Designing a minibinder for molybdopterin adenylyltransferase

The target is molybdopterin adenylyltransferase from the Terrabacteria group.

Target sequence: MIKIAVVTISDSASRGQRESTSDKVIAEMVKNIGSVESQIIIPDELDTIVECLQKLADENFMDIILTTGGTGLSPRDVTPEATYKVIDREIIGIPEKMRIETSKYSPNAILSRAVAGTRKDTLIINLPGSPKAVKECLGTILPVLVHTVDVIKGRVVRCGG

Starting binder, 63 residues: DKEAIELAKELYKKAKEKAKKEGTSKYFAFFIAATILYKEAKKEDANKETLKKILRKHLKKLN

Folding the sequences together gives this model.
């Protein structure tokens, strides 16, 4: 069974008037492909994000870590930088697909600085902060998540692009 | 009104109590959160109001 962690990168400024439900949206969308083992909320602090991702991957052996928040252009948005410090290899196509497909709904989608990559056997993917944007982005990549994990773990031969 | 450090300690303690009754593997995320947020709360430049809100959310999820 695929083990999934959800990490909410949250600052008081990033949460508008309504309580964020992005972690609930993520959990609902992935429930049929894996078990959500962890839902953690942490602030927009570089070293805090790095430590959280490292612990989930190295100590708790998550197969997929999905982050939400901190991928925009604000000076406080540091999730991509933290993710770069953690991953061994970048998977450029995942955030490219998310930006291209969601630009159909918002021209601002191309401003996303989302990153995806692997740390050993763990797939890490940055998602946007809002529930609507999460649904659009995650929906785009959901069909390939299981296969991606299987390839990372050496369970299947890569079928190419 | 509790300080962020005290909320982090409370989160760790309650997660430990639940883990004793229901098993450690169900609560590992709360141990991670408590540990990391405790370290952040001890910093001189910590945004303590943000940390208190985050810690209260974790405590609510634990119940």
């Amino acid at each position: 069974m695929i083990k999934i962690a959800v990490v909410t990168i949250s600052d008081s400024a990033s949460r508008g008037q309504r309580e964020s439900t992005s972690d609930k949206v993520i959990a609902e969308m992935v429930k049929n492909i894996g078990s959500v083992e962890s839902q953690i909320i942490i602030p927009d602090e570089l070293d805090t994000i790095v430590e959280c991702l490292q612990k989930l991957a190295d100590e708790n052996f998550m197969d997929i870590i999905l982050t939400t928040g901190g991928t925009g252009l604000s000076p406080r948005d540091v999730t991509p930088e933290a993710t770069y410090k953690v991953i061994d290899r970048e998977i450029i196509g995942i955030p490219e697909k998310m930006r291209i497909e969601t630009s159909k709904y918002s021209p601002n989608a191309i401003l996303s600085r989302a990153v995806a990559g692997t740390r050993k056997d763990t797939l890490i993917i940055n998602l946007p902060g809002s529930p609507k944007a999460v649904k659009e982005c995650l929906g785009t990549i959901l069909p390939v998540l299981v296969h991606t994990v299987d390839v990372i773990k050496g369970r299947v031969v890569r079928c190419g692009g | 009104d509790k300080e962020a450090i005290e909320l982090a300690k409370e989160l760790y303690k309650k997660a430990k109590e639940k883990a004793k009754k229901e098993g450690t593997s169900k609560y590992f995320a709360f141990f991670i959160a408590a540990t990391i947020l405790y370290k952040e709360a001890k910093k001189e430049d910590a945004n303590k109001e943000t940390l208190k809100k985050i810690l209260r959310k974790h405590l609510k999820k634990l119940n």

All structures and effects on binding here are computed, from how a prediction model judges the interface, and none is measured.

Problem 1. Binder I36, in helix 2, packs against target T48, E51, C52 and K55. How should a mutant with I to V at position 36 rank against the starting design?

Solution. Far below it in predicted binding, so the starting design remains the current lead. The model cannot place the mutant with confidence. Losing one carbon may loosen the packing in this sequence, though that hardly explains so large a drop.

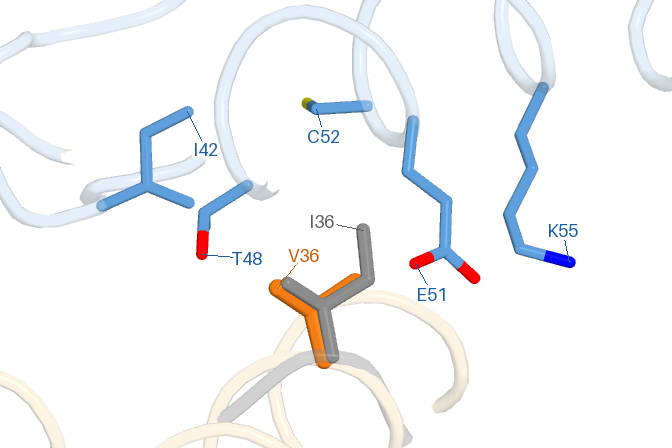
I to V at binder position 36 beside target T48, E51, C52 and K55, with the old side chain gray, the new one orange and the target's residues blue. Throughout, dashed lines are the polar contacts of just the one model drawn; the description keeps to bonds found in a majority of the models.

Problem 2. Binder K53, in helix 3, only grazes target S12 and R15. Is K to E at position 53 worth pursuing?

Solution. Not for binding, which is predicted to stay about the same, and the lead stands. E53 just brushes target A13. The position probably lies too far out for its charge to matter.

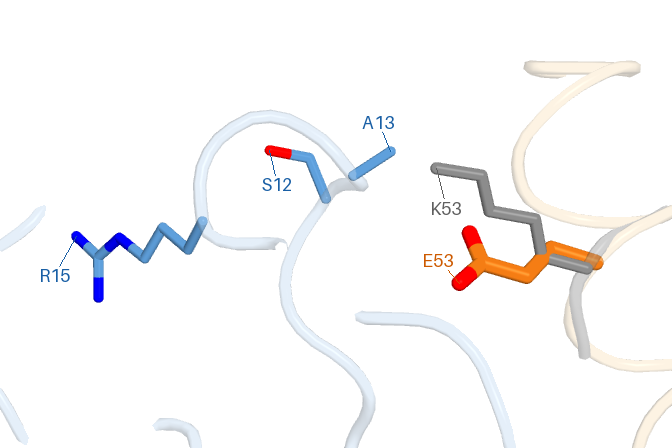
K to E at binder position 53, near target S12, A13 and R15.

Problem 3. This mutant has A to G at position 29, I to V at 36 and T to D at 50. Binder A29 rests on target S38 and I40, I36 on target T48, E51, C52 and K55, and T50 hydrogen-bonds to target S12. How does binding change?

Solution. Predicted binding gets a boost, and the mutant becomes the current lead. G29 makes a backbone hydrogen bond to target S38, V36 keeps target T48 and E51, and D50 lies near the like charge of target D11. Binder I32 gains target C52 and binder L37 gains target I42, while binder F28 leaves target E37, S38 and M62. Glycine may let helix 2 settle closer and so accommodate the valine that fared badly alone, but the credit belongs to the set.

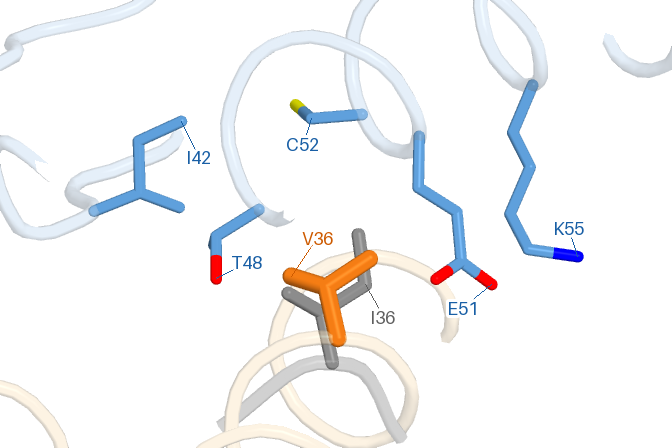
I to V at binder position 36, among target I42, T48, E51, C52 and K55.

Problem 4. Binder K43, in a loop, forms a salt bridge with target D47, D50 is near target D11, and H58 packs on target I41 and hydrogen-bonds to its backbone. What is the verdict on K to D at position 43, D to V at 50 and H to Y at 58?

Solution. Strongly detrimental in the prediction, with no reliable docking, so the lead stays. An aspartate facing target D47 would turn attraction into repulsion, and tyrosine may be too bulky beside target I41. Neither effect is isolated.

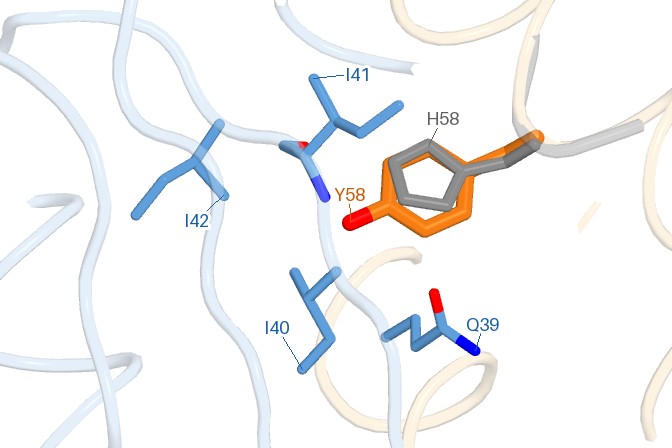
H to Y at binder position 58, beside target Q39, I40, I41 and I42.

Problem 5. Binder F28 lies against target N60 and L51 against target P43, while K43 and K61 form salt bridges with target D47 and D23. What do F to L at position 28, K to R at 43, L to D at 51 and K to R at 61 do to affinity?

Solution. They leave predicted affinity about unchanged and are not carried forward. L28 and R61 keep their partners, R43 bridges to target E45 instead, and D51 hardly reaches target P43. Binder I32 trades target C52 for N60, and binder E40 shifts from target E45 and D47 toward P43. Preserved salt bridges and reduced repulsion may offset the lost packing.

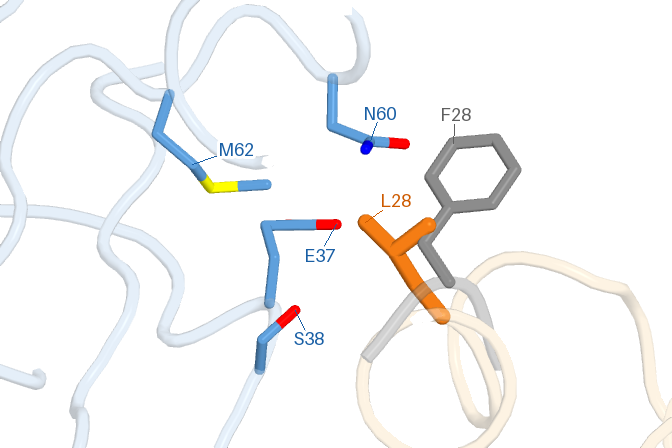
F to L at binder position 28, near target E37, S38, N60 and M62.

Problem 6. Binder F28 contacts target N60, A33 grazes target I40, T35 grazes target E51 and K55, and D50 is near target D11. What is the call on F to A at position 28, A to S at 33, T to I at 35 and D to N at 50: keep, cut or indifferent?

Solution. Cut, since modelled binding worsens sharply and no convincing complex forms. Alanine may offer target N60 too little surface, and serine may be too polar beside target I40, but any of the four could be responsible.

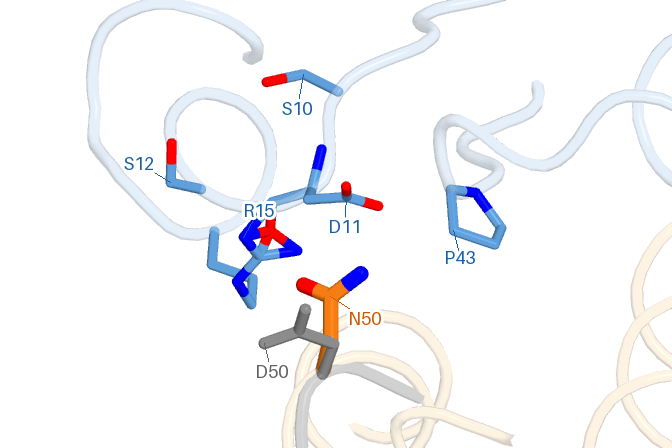
D to N at binder position 50, near target S10, D11, S12, R15 and P43.

Problem 7. Binder L37, in helix 2, packs against target I42. Where does L to F at position 37 rank relative to the current lead?

Solution. Far below it in predicted binding, so leucine stays. The binder's placement becomes uncertain. The space beside target I42 probably takes a branched aliphatic chain more easily than a broad, rigid ring.

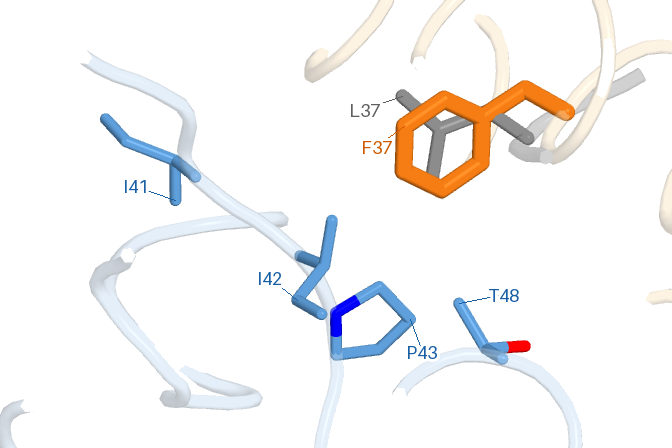
L to F at binder position 37, beside target I41, I42, P43 and T48.

Problem 8. Binder A33, in helix 2, makes only light contact with target I40. Is A to N at position 33 worth pursuing?

Solution. No, it is predicted to bind far worse, with no dependable arrangement on the target. Light contact need not mean spare room: a larger, polar amide probably fits poorly against this hydrophobic residue, and asparagine also favors helices less than alanine does.

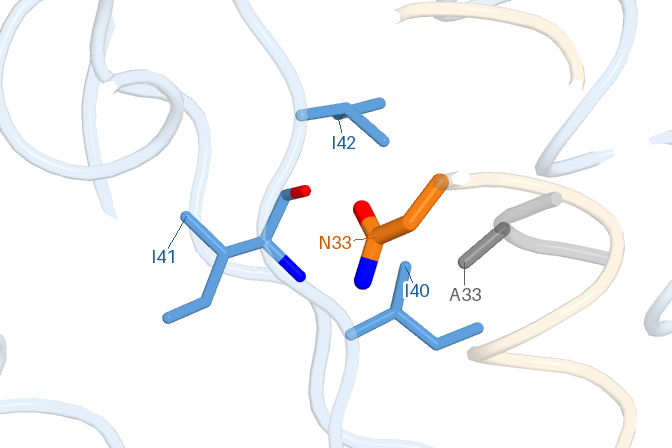
A to N at binder position 33, beside target I40, I41 and I42.

Problem 9. Binder F28, in helix 2, rests on target N60. How does F to R at position 28 change binding?

Solution. It boosts predicted binding, and the mutant becomes the current lead. R28 still packs on target N60 and comes near the like charge of target K3, so the contacts do not explain the gain. A flexible polar chain may simply suit this polar edge better than a ring.

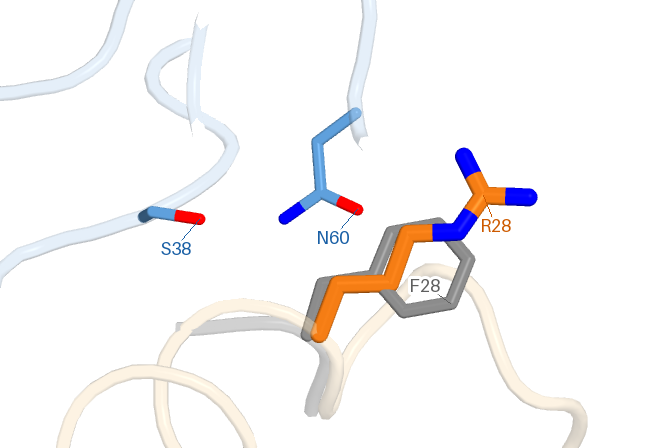
F to R at binder position 28, beside target S38 and N60.

Problem 10. Binder L37 touches target I42, D50 now packs on target S12 and hydrogen-bonds to the backbone of target A13, and I54 covers target I41 and P43. What is the verdict on L to W at position 37, D to V at 50 and I to T at 54?

Solution. Severely detrimental to computed binding, with no trustworthy pose, and the lead holds. Tryptophan probably crowds position 37, as phenylalanine seems to. Valine also lacks a hydrogen-bonding side chain, and threonine offers less hydrophobic surface, so the blame may be shared.

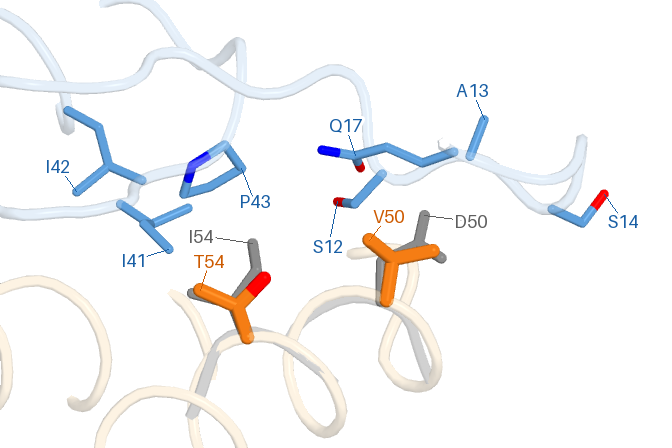
I to T at binder position 54 and D to V at 50, near target S12, A13, I41 and P43.

Problem 11. Binder S25, in a loop, brushes target E37, and T35 brushes target E51 and K55. Binder R28 sits on target N60 near K3, and binder L37 on target I42. What do S to R at position 25, R to Q at 28, T to E at 35 and L to I at 37 do to affinity?

Solution. They raise predicted affinity, and all four pass into the current lead. R25 forms a salt bridge with target E37, and E35 forms one with target K55. Q28 keeps target N60 without the clash of charges, I37 packs on target P43, and binder D50 ends up near target D44. Better charge matching is the likely reason, though no substitution is tested alone.

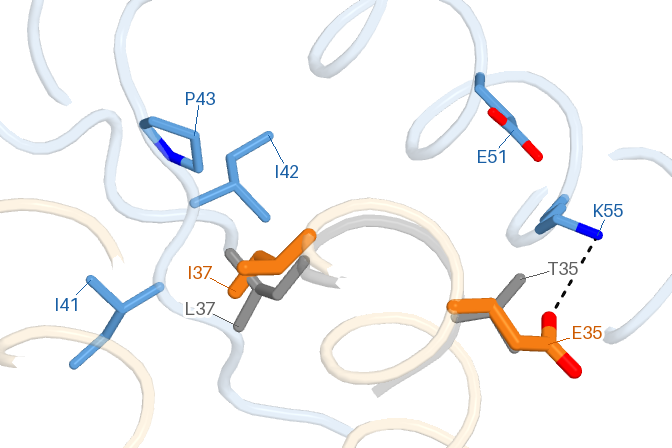
L to I at binder position 37 and T to E at 35, with target I42, P43, E51 and K55.

Problem 12. Binder Q28 touches target N60, E35 and K43 pair with target K55 and D47, and I54 packs on target S10, I41 and P43. Keep, cut or indifferent: Q to Y at position 28, E to Y at 35, K to S at 43 and I to R at 54?

Solution. Cut, as predicted binding falls steeply and the model finds no firm placement. The mutant gives up two salt bridges and puts a charge on a largely hydrophobic patch, any of which could contribute.

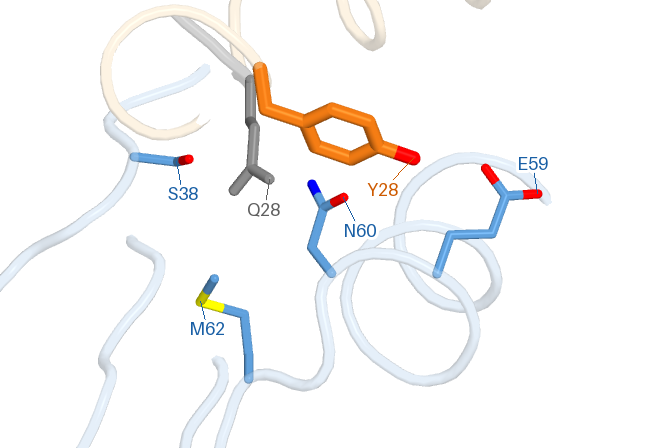
Q to Y at binder position 28, near target S38, E59, N60 and M62.

Problem 13. Binder K39, in helix 2, packs against target E51 and forms a salt bridge with it. How should K to Y at position 39 rank against the current lead?

Solution. Far below it in predicted binding, so lysine stays. No credible complex emerges. Tyrosine cannot supply the positive charge that target E51 appears to need, and its ring may also fit poorly.

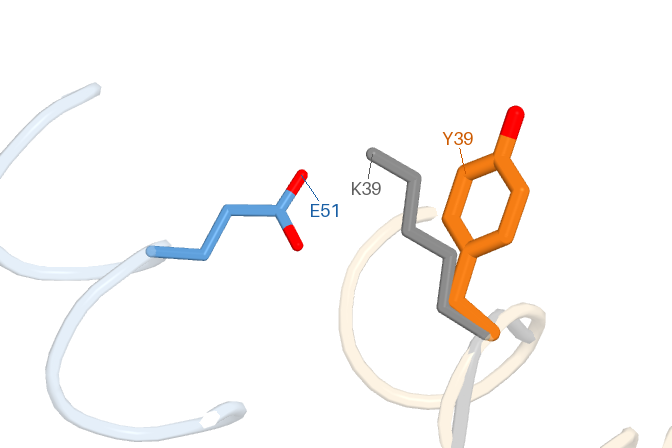
K to Y at binder position 39, beside target E51.

Problem 14. Binder K57, in helix 3, lies against target I41. Is K to Q at position 57 worth pursuing?

Solution. Not for binding, which is computed to be about level, so the lead is unchanged. Q57 also packs on target I41, suggesting that the contact uses the side chain's carbon stem more than its charge.

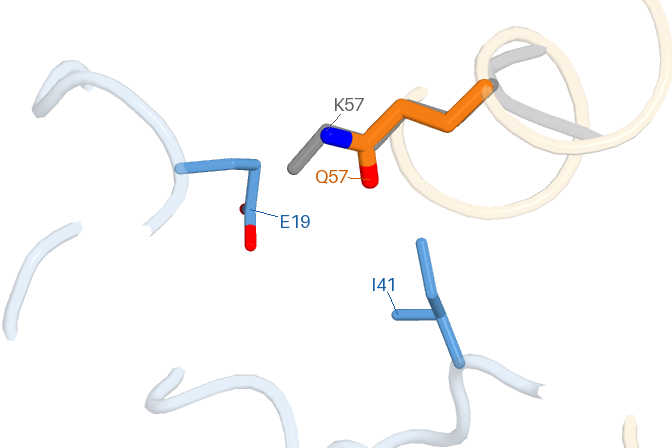
K to Q at binder position 57, near target E19 and I41.

Problem 15. Binder R25 and E35 pair with target E37 and K55, I32 nests among target I40, C52, K55 and L56, and L51 rests on target P43. How do R to P at position 25, I to A at 32, E to V at 35 and L to V at 51 change binding?

Solution. They erode predicted binding badly and are dropped. The docking becomes unreliable. Alanine probably leaves a hydrophobic hollow unfilled, although the loss of two salt bridges could matter as much.

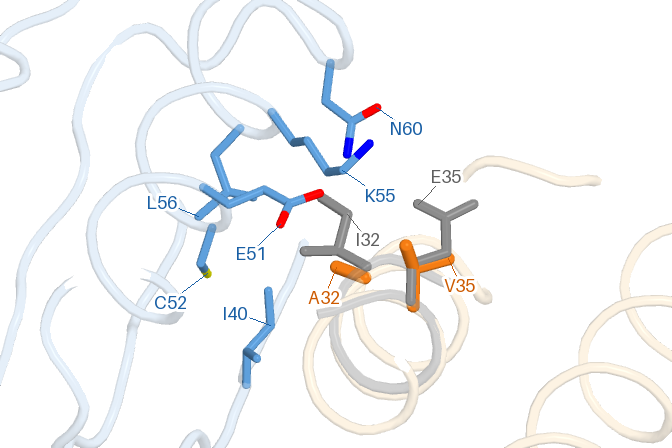
I to A at binder position 32 and E to V at 35, with target I40, C52, K55 and L56.

Problem 16. Binder H58, in helix 3, packs on target I40 and I41 and hydrogen-bonds to the latter's backbone. What is the verdict on H to N at position 58?

Solution. About neutral for predicted binding, so the lead keeps histidine. N58 preserves both the hydrogen bond and the packing on target I41, which probably explains the tie. Binder F30 and A33 take over from binder I32 on target I40, and binder K61 gains target I41.

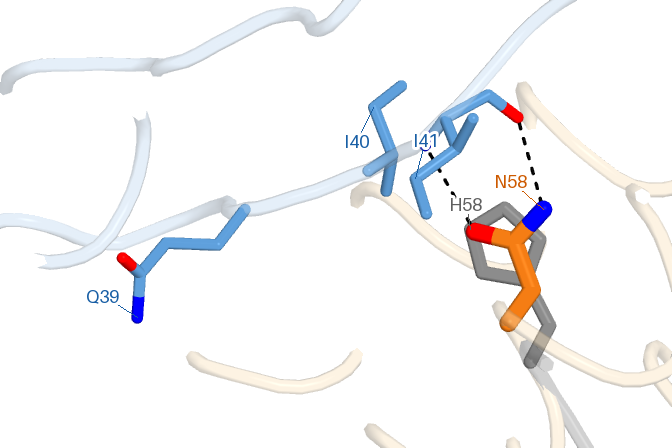
H to N at binder position 58, beside target Q39, I40 and I41.

Problem 17. Binder I32 contacts target I40, C52, K55 and L56, and E35 bridges to target K55. Binder I54 covers target S10, I41 and P43, and H58 meets target I40 and I41. What do I to P at position 32, E to A at 35, I to E at 54 and H to N at 58 do to affinity?

Solution. They greatly lower predicted affinity, leaving no well-defined complex, and the lead stands. N58 is tolerated alone, so suspicion falls on the others: proline can break helix 2, alanine removes a salt bridge, and glutamate puts a charge against hydrophobic residues.

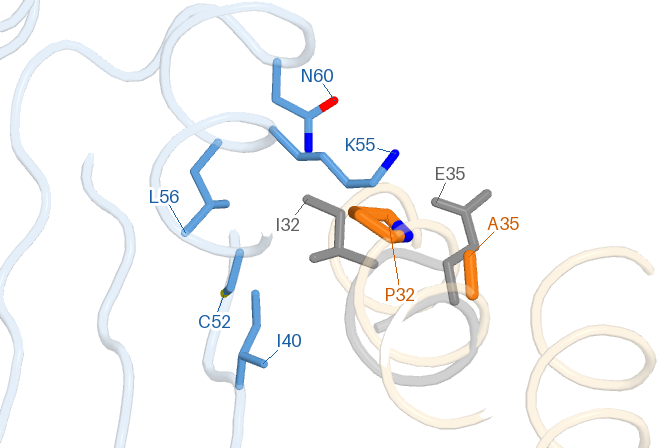
I to P at binder position 32 and E to A at 35, with target I40, C52, K55 and L56.

The best design overall is mutant 11, which carries substitutions from mutants 3 and 11. It is predicted to bind far better than the starting design, with a confidently modelled interface.

Final binder: DKEAIELAKELYKKAKEKAKKEGTRKYQGFFIAAEVIYKEAKKEDANKEDLKKILRKHLKKLN

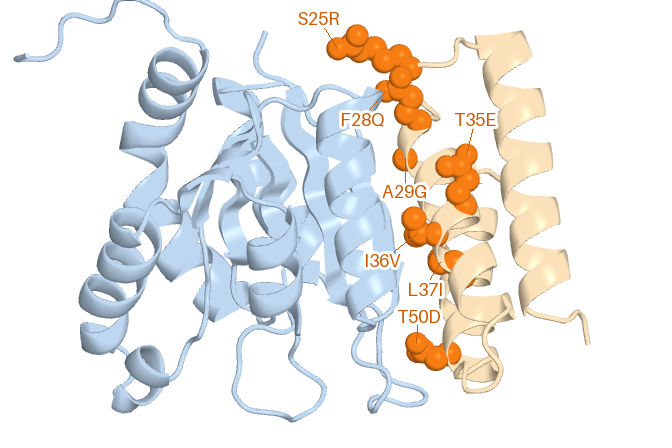
The whole final complex, with the target pale blue, the binder pale orange and the side chains that differ from the start as orange spheres.

The predictions favor an aliphatic center: binder I32 and V36 against the target helix bearing T48, C52 and L56, and binder I37, L51 and I54 over the target strand from I41 to P43. Small residues at binder positions 29 and 33 appear to allow a close approach, and valine at 36 is favored only in the company of G29 and D50. Histidine or asparagine at binder position 58 supplies a hydrogen bond to the backbone of target I41.

Around this center, the predictions favor complementary charges, with binder R25, E35, K39 and K43 facing target E37, K55, E51 and D47, and a flexible polar residue at binder position 28. Binder positions 53 and 57 tolerate the substitutions tried. The clearest things to avoid are an aromatic ring at binder position 37, asparagine at 33 and tyrosine in place of K39. Shrinking I32, putting proline there or making I54 polar also looks risky, though that evidence comes only from mutants with several substitutions.